Researcher: The target is Glutaredoxin-1 from Neocopepoda: MTNKDKSYVEGQIKSKKVFVISKTYCPFATKAKDVLKKYDISPENIEILEIDGSEFCEEIQDYMKSLTGARTVPRVFIGGECIGGGSETESLHKSKKLEPMLKNVGAI

The starting minibinder is: QSLLDYIDYFLNYDPDDEDFAEDAFDMLDEMKRYLKQGNYDEEIKERFKKLYKKVSEEVLEKLKKDEEAYNAFRDNMEELERLLFENR

Co-folded model of the target and the binder:
């Protein structure tokens, strides 16, 4: 049984080519996930963690604030680096910068 | 302490900042979490009423063209409205 706590999140950031902290009811997290779906990312290269039902939700959001400067969802990581939230993800897509980032880390 | 910082941030926020909607959505969750504890400070609850009205008047208006975001904010705010304004 795996607890999806702060240590789990830290591990996923380091090991997954794309990692997303999300809440199921958050429209901005949904927009970020919809953008990422456009890139045919193989399932093994992306992990999306929905934290809204987790007993670790606040712990994870506090960790996100200390690590990235923001506690809000979504938090999107590519190659272990936070690119921001939903608006930043969408902006990178529209400016055609997101595809090169995903290719550079081997996610696509 | 961080809750008071959040209150101050939202009272002085720039409504044209695109990141503000994500921050406001998180603030709604934090208000509900705070109010659900059994022994909270009524003065903070009164400040939350002001923030709730500000979010309702300013953020929802900006989201009216984004039906999914608008509806998600409205749903999130319905539980909060009960916690803030209904007798218990």

Where do they meet?

Modeller: The binder's second and fourth helices cover target Y25, C26, P27 and F28, with charged target residues such as K23, K31, E58, R71 and E88 around them. All structures and binding changes here are computed predictions, not laboratory measurements.

Researcher: The first round mutates the binder with E18S+A72F. Loop residue E18 has no stable contact, while A72 in helix 4 rests on target P27. Is it an upgrade?

Modeller: No, a large predicted downgrade, with no reliable binding pose. Phenylalanine may be too bulky beside P27, though the two mutations cannot be separated.

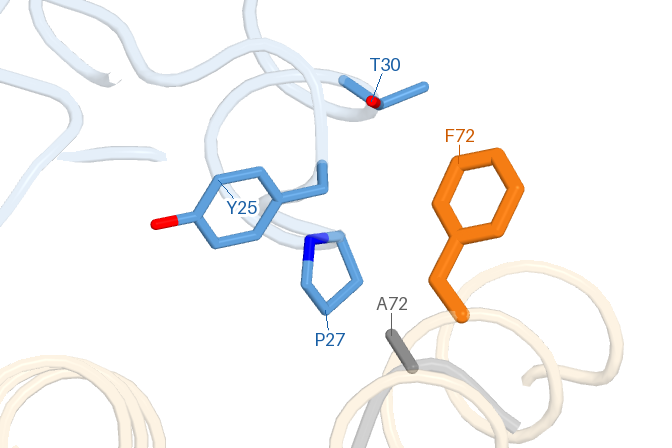
A72F near target Y25, P27 and T30, with the old side chain gray, the new one orange and target residues blue. Dashes in these pictures mark polar contacts in a single prediction; the text follows the consensus of the predictions, so the two can differ.

Researcher: In helix 2, E22 touches target F28 and hydrogen-bonds to the backbone of G86 and S87. Loop residue D66 pairs with target K31. Does E22M+D66H make a stronger partner than the incumbent, our best design so far?

Modeller: No, a far weaker one in prediction, and its placement is uncertain. Losing two carboxylates probably costs their hydrogen bonds and salt bridge.

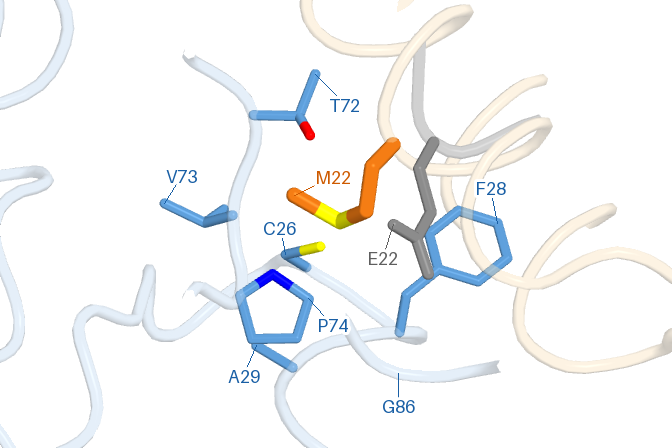
E22M, overlaid on the earlier pose, near target F28, T72 and G86.

Researcher: Binder D29 forms a salt bridge with target K23 and hydrogen-bonds and packs with Y25. Binder A69 touches target P27. Briefly, D29Q+A69S and binding?

Modeller: Predicted to impair it severely, leaving no dependable pose. Glutamine lacks the charge for K23, and serine adds polarity to a nonpolar contact. Either could matter.

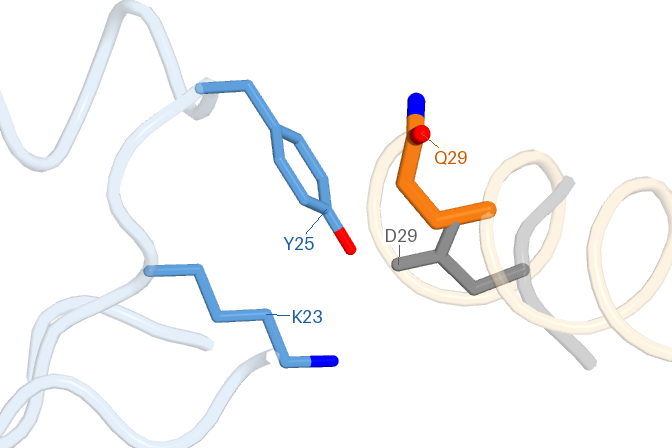
D29Q beside target K23 and Y25.

Researcher: Binder A21 lies against target F28. Binder D26 hydrogen-bonds to target Q61, pairs with R71 and touches T72. Is A21L+D26F an upgrade?

Modeller: No, a steep predicted downgrade, without a credible pose. Phenylalanine cannot replace aspartate's polar bonds, and leucine might also crowd F28.

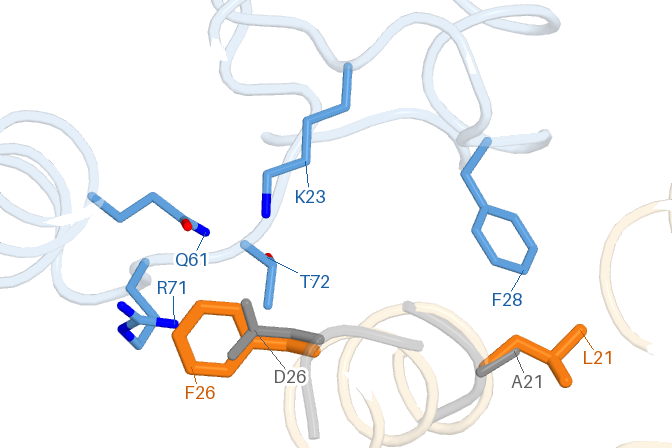
A21L+D26F, overlaid on the earlier pose, near target F28, Q61, R71 and T72.

Researcher: E68, in helix 4, only grazes target P27. Does E68L give the target a stronger partner?

Modeller: Yes, a stronger one is predicted, and it becomes the incumbent. Leucine settles against target P27, T30 and K31, probably covering nonpolar surface that suits glutamate poorly.

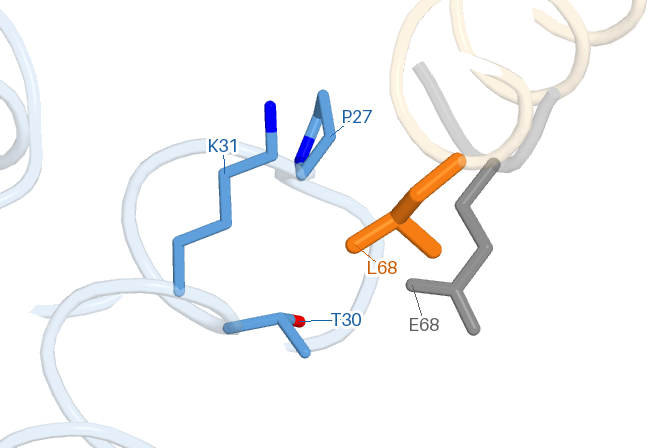
E68L beside target P27, T30 and K31.

Researcher: Binder D19 sits near target E88, both negative. What does D19T do to binding?

Modeller: It improves predicted binding, so it stays. Threonine makes no lasting contact, which suggests relief of charge repulsion. Binder F25 also gains contact with target F28.

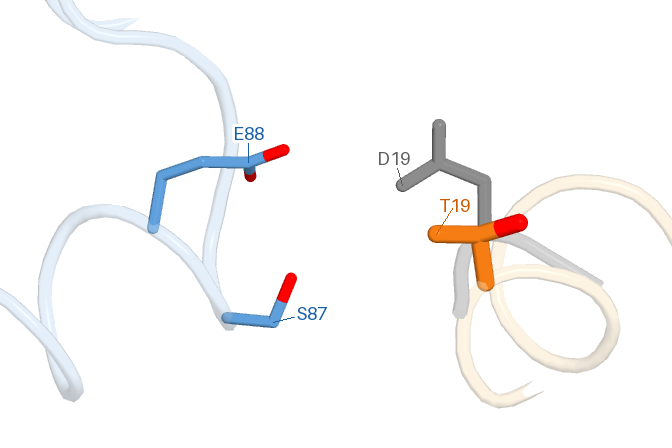
D19T near target S87 and E88.

Researcher: Binder F25 now spans target Y25, C26, P27 and F28, while L68 covers target P27, T30 and K31. Is F25M+L68F an upgrade?

Modeller: No, a major predicted downgrade, with no trustworthy pose. Methionine gives up a broad, flat ring, and phenylalanine may not fit leucine's space. Both remain suspects.

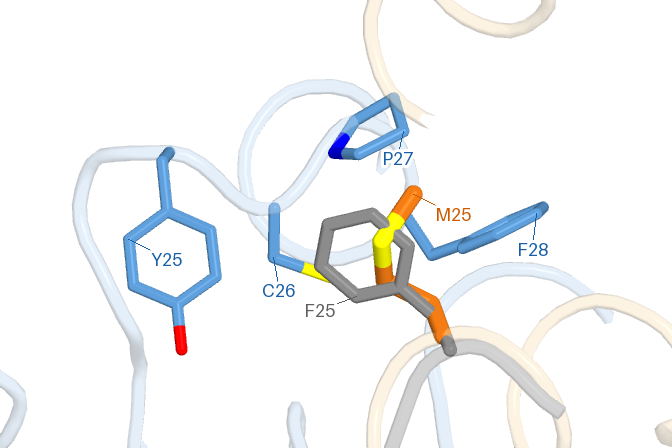
F25M against target Y25, C26, P27 and F28.

Researcher: Y6 in helix 1 makes no consistent contact, and N76 in helix 4 just brushes target Y25. Would Y6R+N76I be a stronger partner?

Modeller: Yes, stronger in prediction, and both carry forward. I76 has no stable contact, and R6 approaches the similarly charged target R71. Binder R33 gains target C57, while binder F25 loses target F28. These contacts do not explain the gain.

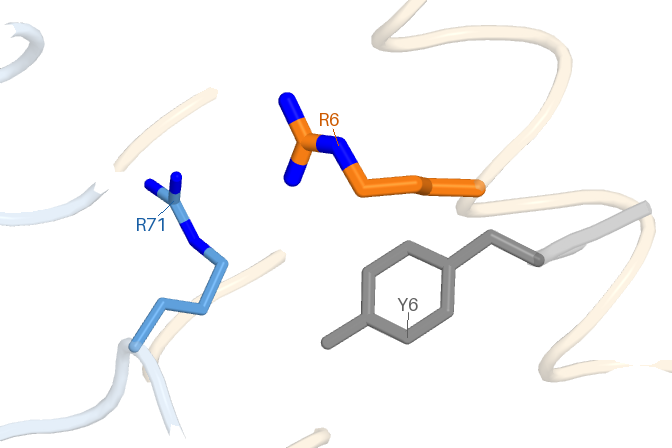
Y6R near target R71.

Researcher: Binder A69 now touches target P27 and F28. Briefly, A69V and binding?

Modeller: No appreciable predicted effect, so alanine stays. Valine touches the same residues, apparently fitting without adding anything useful.

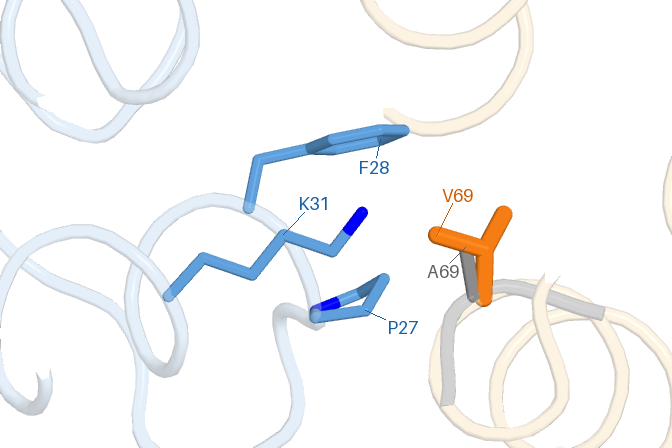
A69V near target P27, F28 and K31.

Researcher: Binder R6 is close to target R71, and L68 still meets target P27, T30 and K31. Is R6A+L68F an upgrade?

Modeller: No, a sharp predicted downgrade, with no convincing pose. L68F now features in two heavy losses, hinting at poor fit, although it never appears alone.

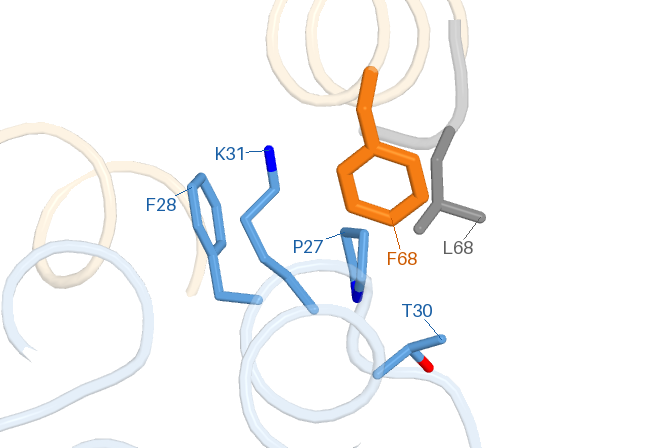
L68F near target P27, F28, T30 and K31.

Researcher: Along helix 2, A21 contacts target F28, K32 skims target Y25, and Y34 and K36 have no steady partners. Does A21P+K32R+Y34K+K36R make a stronger partner?

Modeller: Yes, it is predicted to, and all four join the incumbent. P21 retains target F28, R32 packs against target Y25, and K34 and R36 make no firm contact. Arginine lying against the aromatic ring may help, as may proline stiffening the helix's start, but neither is isolated.

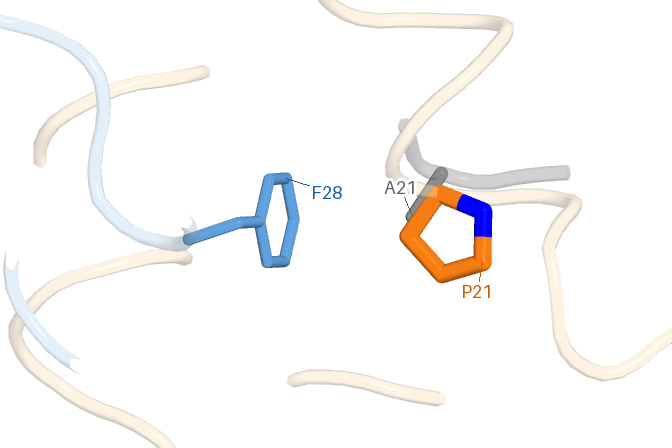
A21P beside target F28.

Researcher: E57, in the binder's third helix, has no regular target contact. How does E57D affect binding?

Modeller: It greatly impairs predicted binding. D57 makes no contact either, but the pose shifts: binder E22 loses its hydrogen bond to target S87, and binder D26 its packing with target R71. Aspartate is shorter and less suited to helices, so the cause may lie within the binder.

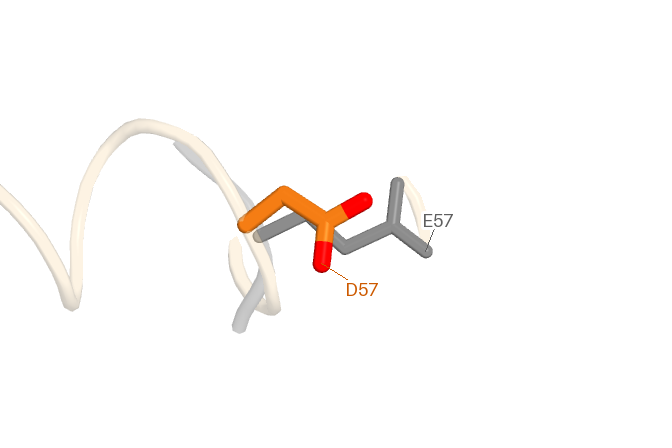
E57D, with the old binder overlaid on the new pose and no target residue close enough to draw.

Researcher: Binder R6 touches target R71, and F25 covers target Y25, C26 and P27. Binder E30 pairs with target R71 near the negative E58, and A72 meets target P27. Is R6E+F25M+E30S+A72K an upgrade?

Modeller: No, a large predicted downgrade, and no pose is reliable. F25M and a bigger residue at 72 recur from earlier losses, suggesting disturbed packing around target P27, but four mutations obscure the cause.

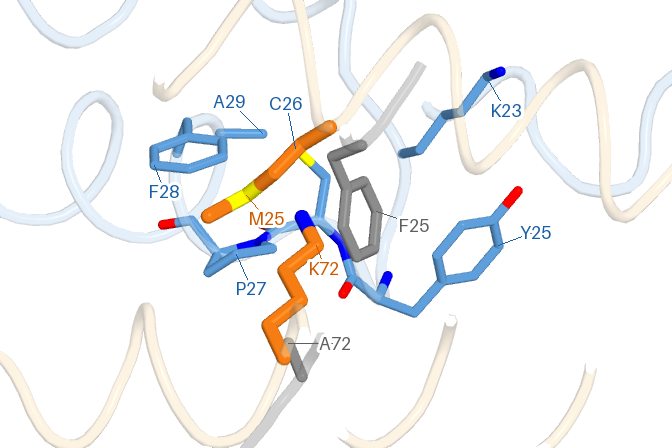
F25M and A72K, overlaid on the earlier pose, near target Y25, C26, P27 and F28.

Researcher: Binder E22 rests on target F28 and hydrogen-bonds to S87. Does E22L give a stronger partner than the incumbent?

Modeller: No, a much weaker one is predicted. Leucine touches target F28 and T72 but cannot make that hydrogen bond, and binder P21 loses target F28. Consistent with the E22M round, nonpolar packing seems a poor substitute for the carboxylate.

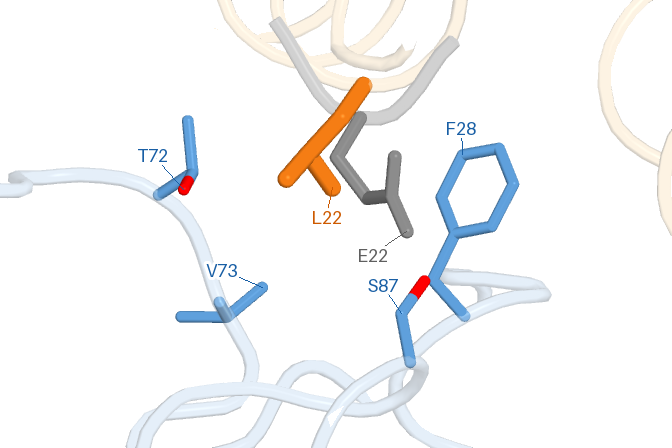
E22L near target F28, T72, V73 and S87.

Researcher: Binder D23 hardly reaches target T72, and E30 lies between attraction to target R71 and repulsion from E58. Briefly, D23E+E30Y and binding?

Modeller: Predicted to improve it, so both are kept. The longer E23 packs against target T72, while Y30 only grazes target E58 and R71. Binder E22 gains a hydrogen bond to the target's S87 backbone, though it also nears E88. Better reach and reduced repulsion at position 30 might outweigh the lost salt bridge.

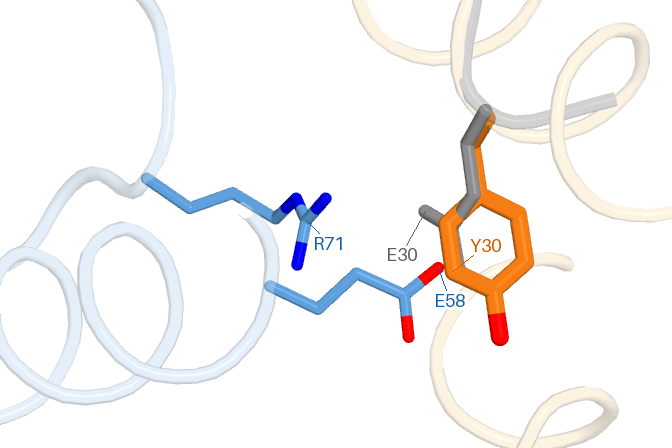
E30Y near target E58 and R71.

Researcher: Binder E18 now makes a backbone hydrogen bond with target S87, and F73 in helix 4 packs against target F28. Is E18Q+F73D an upgrade?

Modeller: No, a severe predicted downgrade. Q18 merely brushes target S87 and E88, and D73 has no stable contact. Binder E22 gains target T72, but L68 loses target K31. Trading aromatic packing for a charge is plausibly costly, though E18Q may contribute.

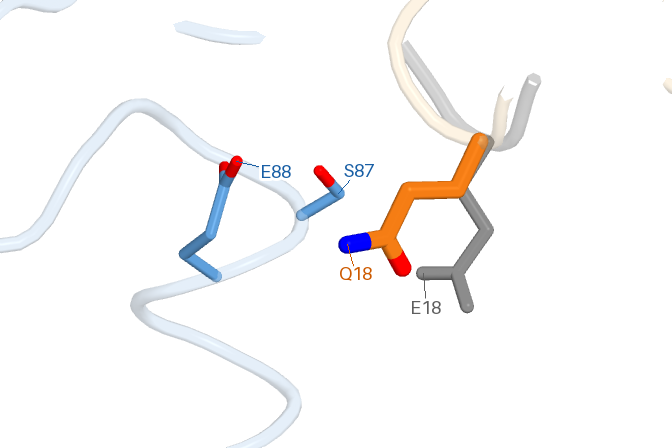
E18Q near target S87 and E88.

Researcher: Binder R36 has no persistent contact. Does R36K make a stronger partner?

Modeller: No, an equivalent one in prediction, so arginine remains. Lysine also lacks a partner, although binder R32 gains a hydrogen bond to target Y25. Either positive side chain seems acceptable at 36.

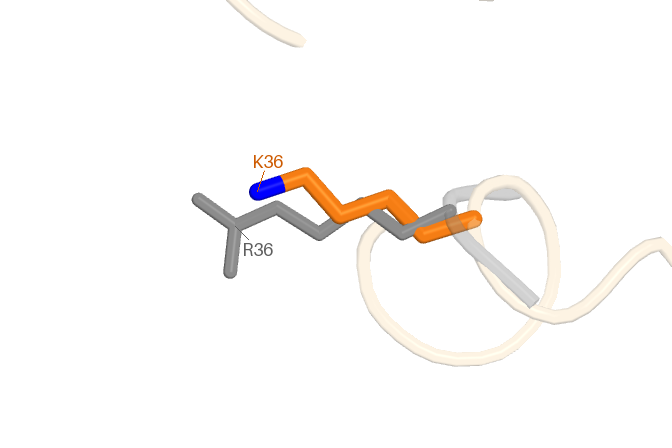
R36K, with no target residue close enough to draw.

Researcher: Which design is best overall?

Modeller: The one carrying Y6R+D19T+A21P+D23E+E30Y+K32R+Y34K+K36R+E68L+N76I, predicted to bind far better than the start, with a confidently modelled interface: QSLLDRIDYFLNYDPDDETFPEEAFDMLDYMRRKLRQGNYDEEIKERFKKLYKKVSEEVLEKLKKDELAYNAFRDIMEELERLLFENR

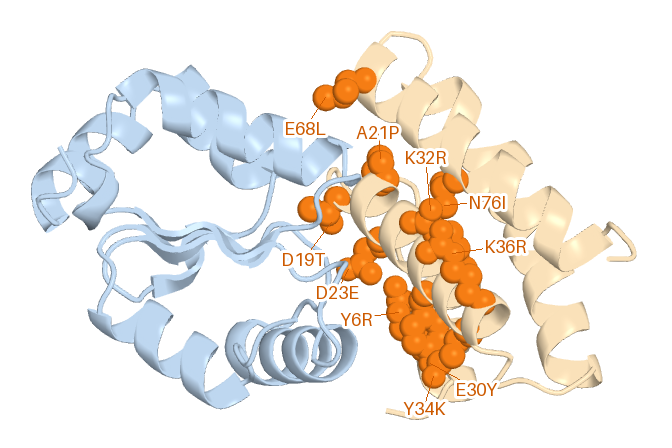
The whole final complex, target pale blue and binder pale orange, with side chains that differ from the start as orange spheres.

Researcher: What does this target want from a binder?

Modeller: The predictions favor nonpolar cover around target P27 and F28: aromatic binder F25 and F73, leucine at 68, and compact residues at 21, 69 and 72. Around that, they favor binder carboxylates, with E22 bonding to target S87, D26 to Q61 and R71, D29 to K23 and Y25, and D66 to K31. In the final model, binder E23 also meets target T72, and binder K34 pairs with target E58.

The clearest single-mutation lessons are to favor leucine over glutamate at 68, and to avoid aspartate at 19 near target E88, leucine in place of E22, and shortening E57. From combined mutations, and so less certainly, the predictions discourage bulk at 72, phenylalanine at 68, and giving up the aromatic rings at 25 and 73 or the carboxylates at 26, 29 and 66.